# Side chains at the interface of a minibinder and an XRE family regulator

A histidine stands beside a run of leucines on a helical surface of the target, an XRE family transcriptional regulator from Alphaproteobacteria. A 75-residue minibinder lies against this patch. All structures and effects on binding described here come from computation, and none has been measured.

Target sequence: MSRPRLTLVVNNQIPCAQDAPRAGQKSWSNRFEPYALKVSAPDLWSAYFRQRFASPREVALFCDVSFQTALNWWGAVTSPASHIALLMLLTDPGAAAFFQSEVGRAA

Starting binder: SNDEDWRAALLLLKPILAGLLADASKGDTPRNRRARRLIRRAQRLADRMLAEQDYSEANQREIQSLAFQILKVLR

This is the structural model for those sequences.
């Protein structure tokens, strides 16, 4: 119940002004890119879920999705839909910081 | 700082909510109508929280509740 400490970072425009096109190898070095979260970042979502939850079962229960769907996110097979991004950003104080940090580092 | 974190979260979520609304507007089904109502409520609450800088625990709980309700409708 400690939700007041959501940690999101500034400047949530889509796409970010730095790099208009695509997630080439290093174009992820931009600031936070919500587009990348929604569209083509299965690896980022997998890393997020693995550090936030103990298992795909916990992901499935929290997000109210099937176990197989959570397994697909956990294994970086698919990215979650936008309403899952909404849920995580509003309920997990570390979510925005995680995605901002991983995008900067992974680039 | 906690207020700044909430401000950043809500600003980040505005385009997400707009996209969800656009998707829910592609057909006039009871499911889509229910989703649109919830999404528009979330947009109005987020906009008000940002405009008034009112990140009270009551507002936090309400917008989180809307997020879960949207999830349930769109599952």

The binder uses its first and third helices. Its L20, L71 and L74 surround the target's histidine, H83, while its W6, L13, L17, I63 and A67 cover target L86 and L90 between them. Each variant makes one substitution in the parent, meaning the best design so far.

## The end of helix 3

The first substitution is F68M. In helix 3 of the binder, F68 rests against target L87 and T91. Once F68M is in the sequence, predicted affinity is lower. The variant has no reliable bound arrangement to inspect, but a flexible methionine may be a poor replacement for a broad, rigid ring.

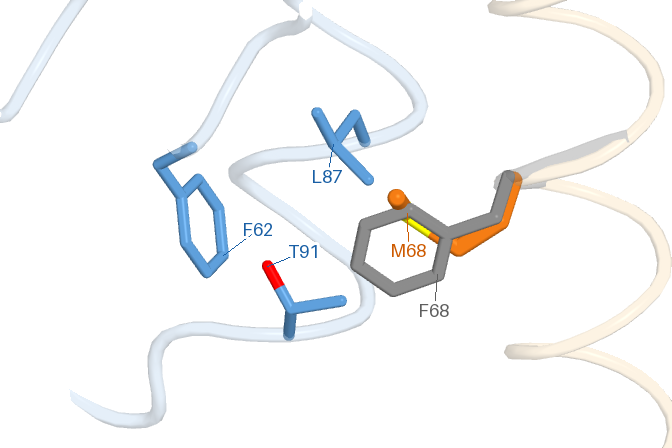
F68M laid onto the parent's pose, with the old side chain in gray, the new one in orange and target F62, L87 and T91 in blue. Only one of the repeated predictions is pictured each time, with dashes for its possible hydrogen bonds; some don't hold up in repeat predictions, and the text doesn't count them.

R75F changes the binder's terminal residue, which lies just past helix 3 and grazes target D64. With R75F, the binder likely ranks far below the parent in predicted binding. Its placement is uncertain. One possibility is that a bulky aromatic ring is ill suited to the edge of this acidic loop.

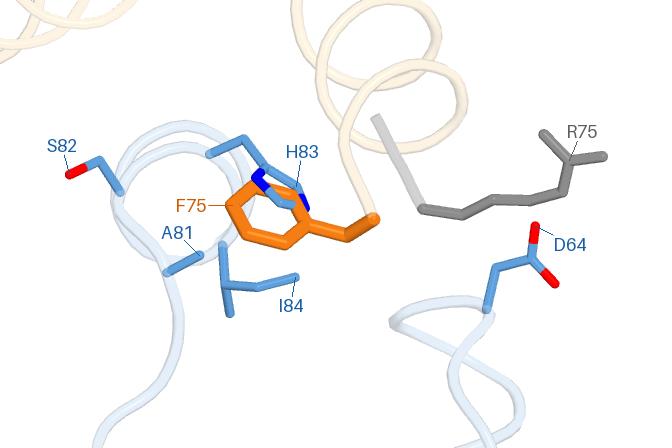
R75F laid onto the parent's pose, near target D64, S82, H83 and I84.

## The start of helix 1

A8G removes a methyl group from helix 1, at a position with no lasting target contact. In the event of A8G, affinity for the target is expected to decrease. No dependable pose emerges, so contacts cannot explain the loss. Glycine tends to destabilize helices, which could matter even away from the interface.

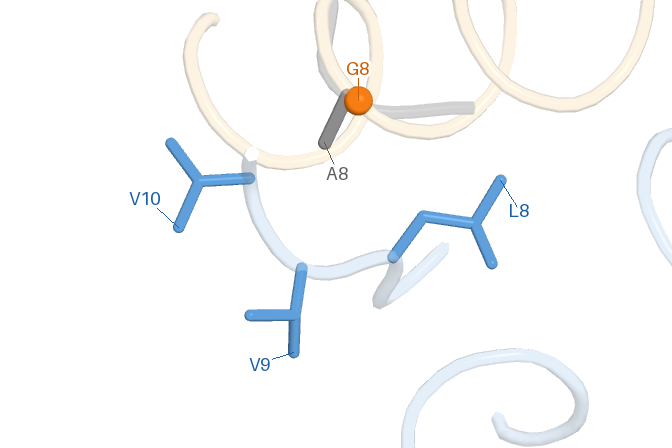
A8G laid onto the parent's pose, with target L8, V9 and V10.

N2Y puts a large aromatic side chain near the binder's amino terminus, where asparagine does not consistently reach the target. For modelled binding, N2Y is detrimental. The variant cannot be placed with confidence, and the cause remains unclear. The starting design is still the parent.

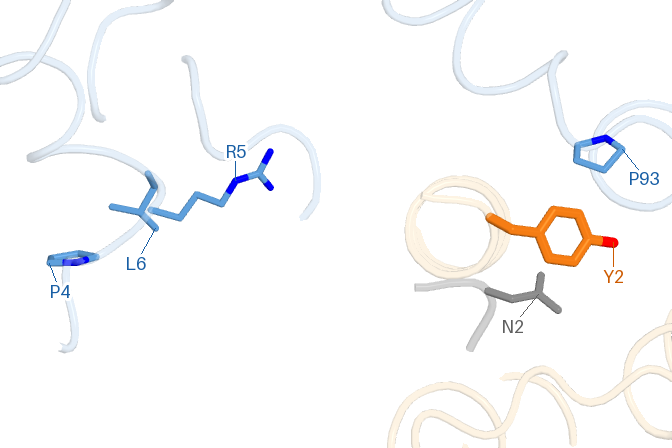
N2Y with target P4, R5, L6 and P93.

One helical turn along, D5Q exchanges an aspartate that has no regular target partner for a longer, neutral amide. In the D5Q variant, predicted recognition of the target is better. The pose shifts, and Q5 lies against target P93. Extra reach and the loss of charge plausibly make it a better neighbor for the nonpolar proline ring. D5Q is carried forward.

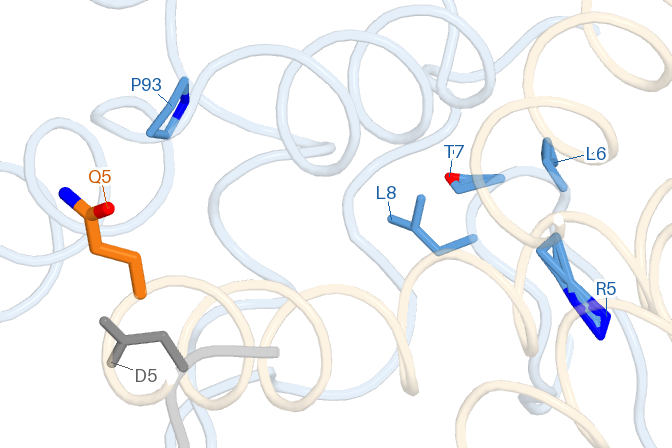
D5Q with target R5, L6, T7, L8 and P93.

## Along the target's leucine-rich helix

L71V shortens a helix 3 side chain that leans on target H83. Should L71V be made, recognition of the target is predicted to improve. The binder resettles, with V71 meeting both H83 and L87. Elsewhere, binder L13, Q64 and I70 lose their packing against target L89, L90 and L86, respectively. The compact valine may allow a fit that outweighs those losses, and it joins the parent.

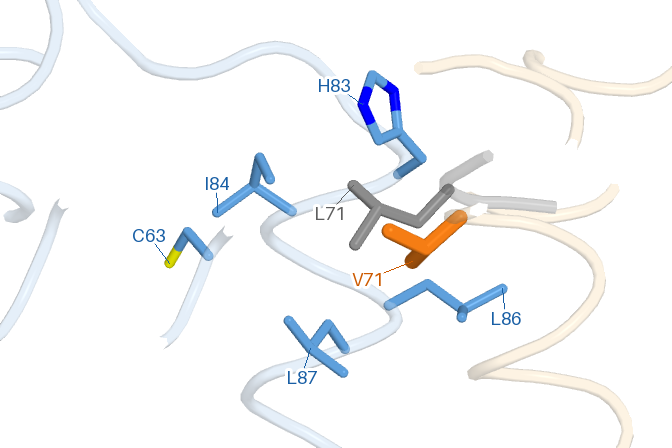
L71V among target C63, H83, I84, L86 and L87.

L12Y replaces a helix 1 leucine that, in the current parent, touches target L89, A96 and Q100. Once L12Y is in the sequence, computed affinity is higher. Tyrosine keeps the same partners, while the pose adjusts and binder I70 regains target L86. A ring tipped with a hydroxyl probably suits this mix of nonpolar and polar neighbors. The parent now carries D5Q, L71V and L12Y.

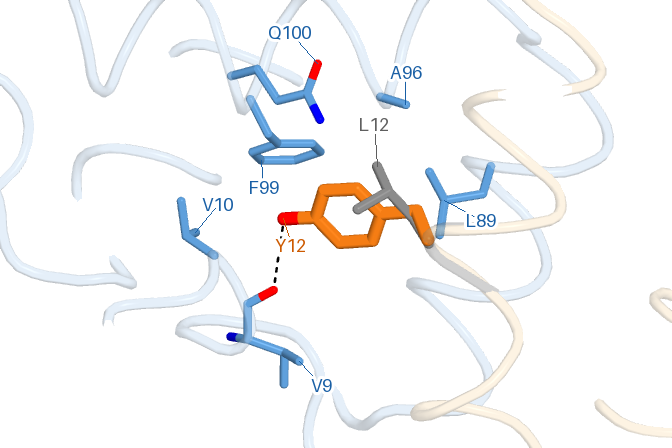
L12Y near target L89, A96, F99 and Q100, with the old binder laid onto the new pose.

F68I tries a branched aliphatic side chain where the binder's phenylalanine still meets target L87 and T91. With F68I, the design is predicted to rank far below the parent as a binder. The binder moves, and I68 finds no stable contact. Hydrophobicity alone appears insufficient here, since isoleucine lacks the ring's reach and flat face.

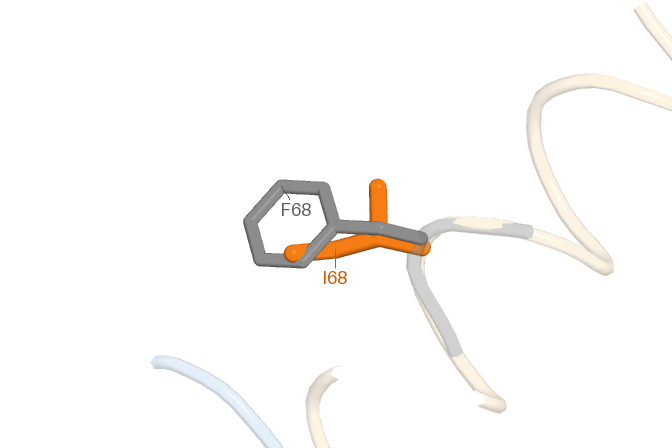
F68I, with the parent laid onto the variant's pose.

W6H puts a smaller, more polar ring in helix 1, where tryptophan spans target L90 and P93. In the event of W6H, modelled affinity falls steeply. In the altered pose, H6 has no persistent hold on the target. The wide indole surface is probably needed to bridge the leucine and the proline.

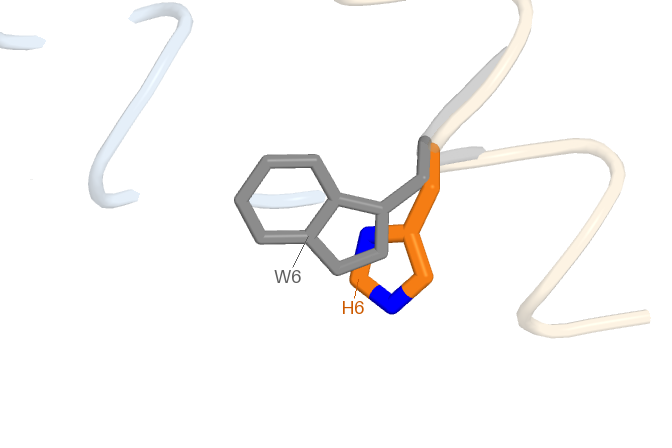
W6H, with the parent superimposed on the variant's pose.

F68G removes the helix 3 side chain that covers target L87 and T91. For binding to the target, F68G is predicted to be strongly detrimental. G68 keeps neither partner, and binder V71 also leaves L87. As the binder shifts, its L11 reaches target Y35, and its Y12 reaches Y35 and K38. These new contacts likely reflect displacement after the loss of an anchoring ring.

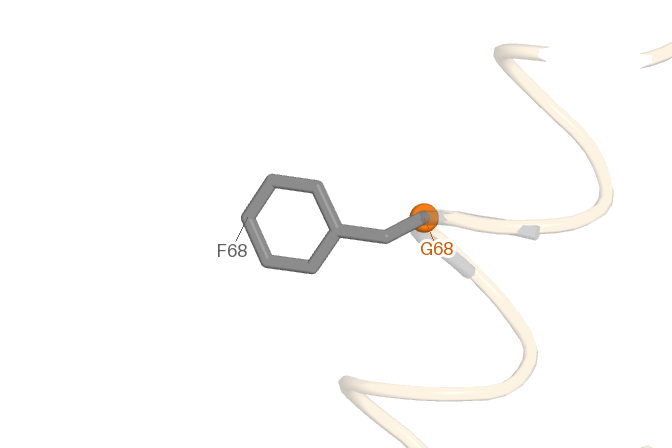
F68G, with the old binder overlaid on the new pose.

L20D introduces a negative charge in helix 1, where leucine sits against target S82 and H83. In the L20D variant, computed recognition is much poorer. D20 forms a hydrogen bond to S82 but gives up H83. The pose changes, bringing binder Y12, P15 and Q64 against target L37, P34 and L90, respectively. The hydrogen bond presumably cannot repay the lost nonpolar packing and the cost of drawing a carboxylate out of water.

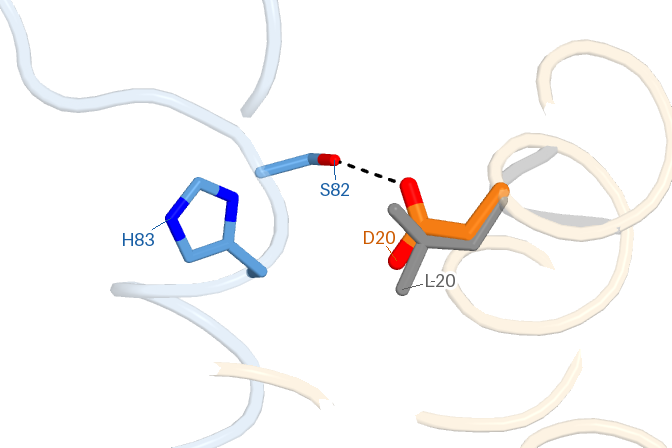
L20D beside target S82 and H83, with the parent laid onto the new pose.

F68M is now made in the current parent, again replacing the ring that contacts target L87 and T91. Should F68M be made here, recognition is expected to deteriorate sharply. M68 retains only L87. In the shifted pose, binder I16 gains target A85, but binder L17 and V71 lose target L86 and L87, respectively. Taken together, methionine, isoleucine and glycine suggest that the phenyl ring helps seat the wider interface.

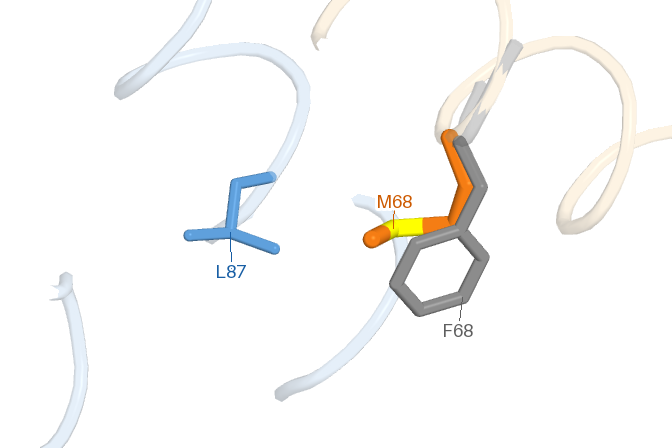
F68M beside target L87, with the parent laid onto the new pose.

L13A trims a helix 1 leucine in the middle of the interface, where it presses on target L86 and L90. Once L13A is in the sequence, predicted affinity is far higher. A13 only brushes L86, L89 and L90. The binder repositions so that its I16 gains target L86 and its V71 gains target I84, although its A67 leaves L86. The leucine may have acted as a wedge, keeping neighboring side chains from settling. L13A is carried forward.

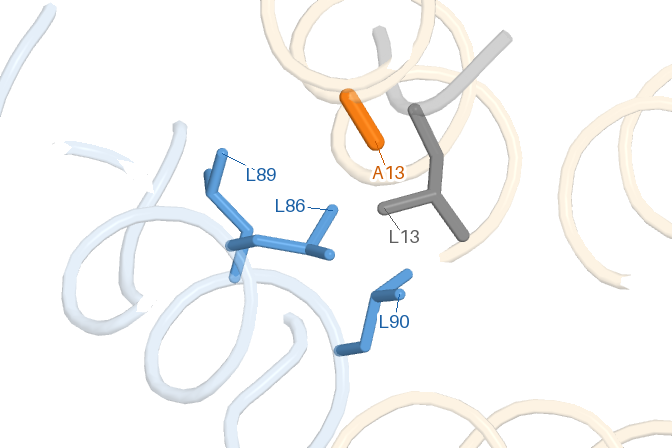
L13A facing target L86, L89 and L90.

## Around H83 and the neighboring loop

R75Y places a tyrosine at the binder's terminus, where arginine makes glancing contact with target D64. With R75Y, the binder likely ranks far below the parent in computed binding. Y75 lies against target V65 and the pose moves, with binder Y12 gaining target F32 and binder V71 losing target I84. As with phenylalanine, a large ring here may disturb how the binder sits.

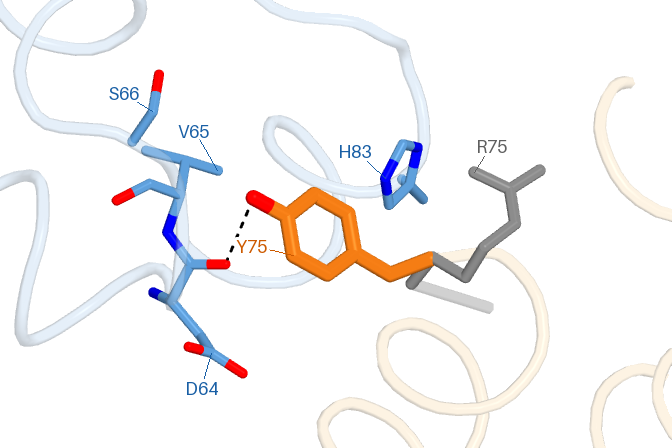
R75Y with target D64, V65, S66 and H83.

R75N replaces the same arginine, at the fringe of target D64, with a short neutral amide. In the event of R75N, predicted affinity stays roughly put. N75 forms hydrogen bonds to target H83 and to the backbone of C63 and D64. Such bonds may simply replace bonds to water, and the positive charge seems dispensable. The parent keeps R75.

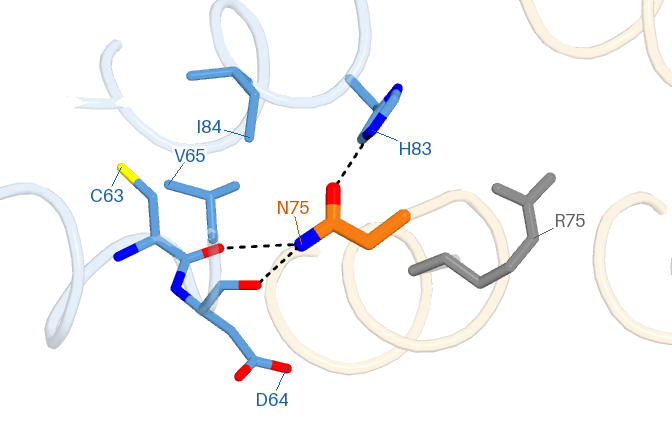
R75N with target C63, D64, V65, H83 and I84.

L74F enlarges a residue at the end of helix 3 that touches target H83. For modelled binding, L74F is about neutral. F74 contacts the same histidine, suggesting that either nonpolar side chain covers it adequately. The substitution is not kept.

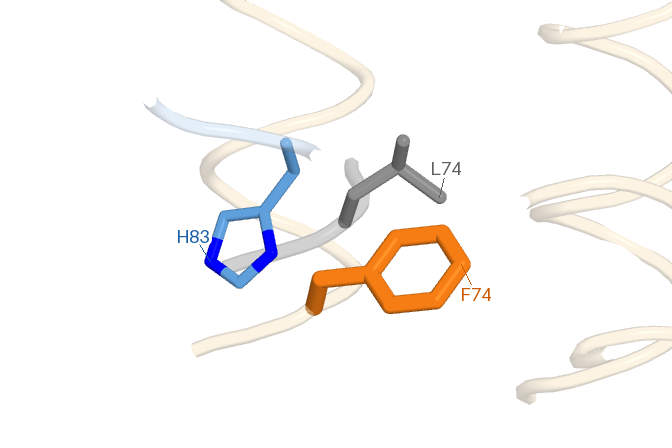
L74F beside target H83.

I70Y puts an aromatic ring in helix 3, where isoleucine skims target H83 and L86. In the I70Y variant, predicted recognition of the target is poorer. Y70 rests on H83 and binder L20 gains target L86, but binder V71 loses target I84. The added bulk may crowd the fit around the histidine, and the parent retains I70.

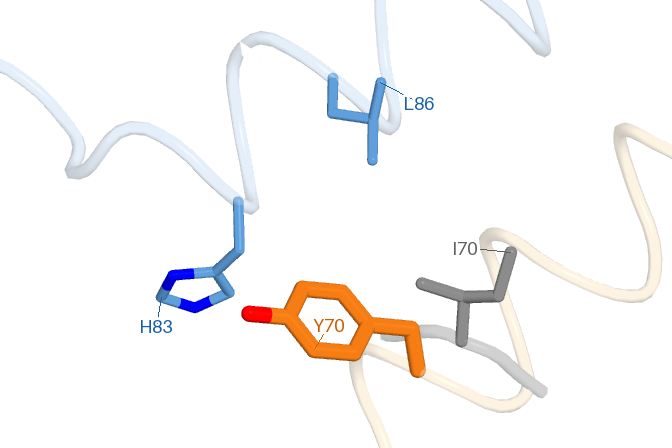
I70Y with target H83 and L86.

I16L moves the branch point of a helix 1 side chain that contacts target S82, A85 and L86. Should I16L be made, recognition is expected to continue essentially unaltered. L16 keeps A85 and L86 while letting go of S82, so nonpolar coverage seems to matter more here than exact shape. The parent is unchanged.

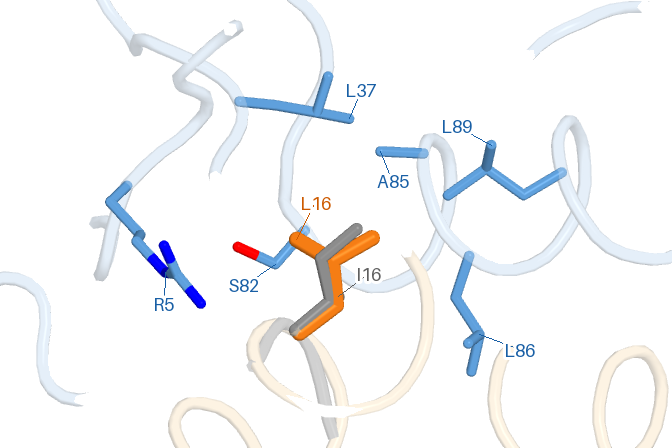
I16L near target S82, A85, L86 and L89, with the old binder laid onto the new pose.

## What the site asks of a binder

The best design of the series carries D5Q, L12Y, L13A and L71V. It ranks far above the start in predicted binding, and its interface is modelled with confidence.

Final binder: SNDEQWRAALLYAKPILAGLLADASKGDTPRNRRARRLIRRAQRLADRMLAEQDYSEANQREIQSLAFQIVKVLR

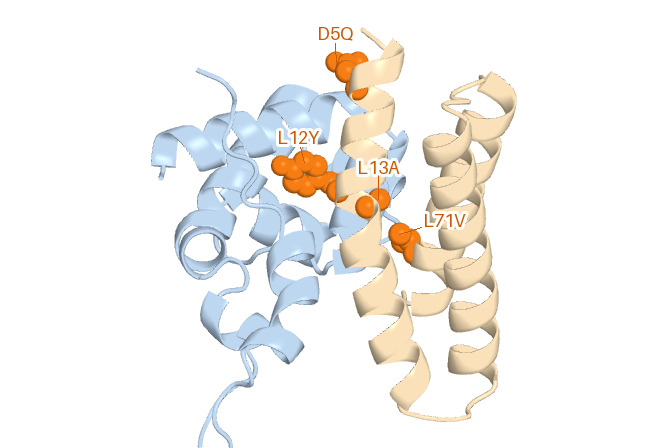
The whole final complex, with the target in pale blue, the binder in pale orange and the side chains that differ from the start as orange spheres.

The predictions favor a largely nonpolar face anchored by aromatic rings. Binder W6 covers target L90 and P93, and binder F68 meets target F62, L87 and T91. Every replacement tried at either position fares worse. Tyrosine is preferred to leucine at binder position 12, where it contacts target L89, A96 and Q100 and, in the final model, forms a hydrogen bond to Q100. Beside target P93, glutamine is preferred to aspartate at position 5.

Elsewhere the predictions favor smaller side chains: alanine at binder position 13, facing the target's leucines, and valine at 71, against target H83, I84 and L87. Binder I16, L17, L20, I63, A67 and L74 complete the nonpolar surface, and Q64 forms a hydrogen bond to the backbone of target L90. Of these, L17, I63, Q64 and A67 are never varied, so their roles rest on contacts alone. Leucine at 16, phenylalanine at 74 and asparagine at 75 are tolerated without clear gain.

The substitutions to avoid, by the same predictions, are those that remove the rings of W6 or F68, put aspartate at 20 or glycine at 8, or add a bulky aromatic side chain at 2, 70 or 75.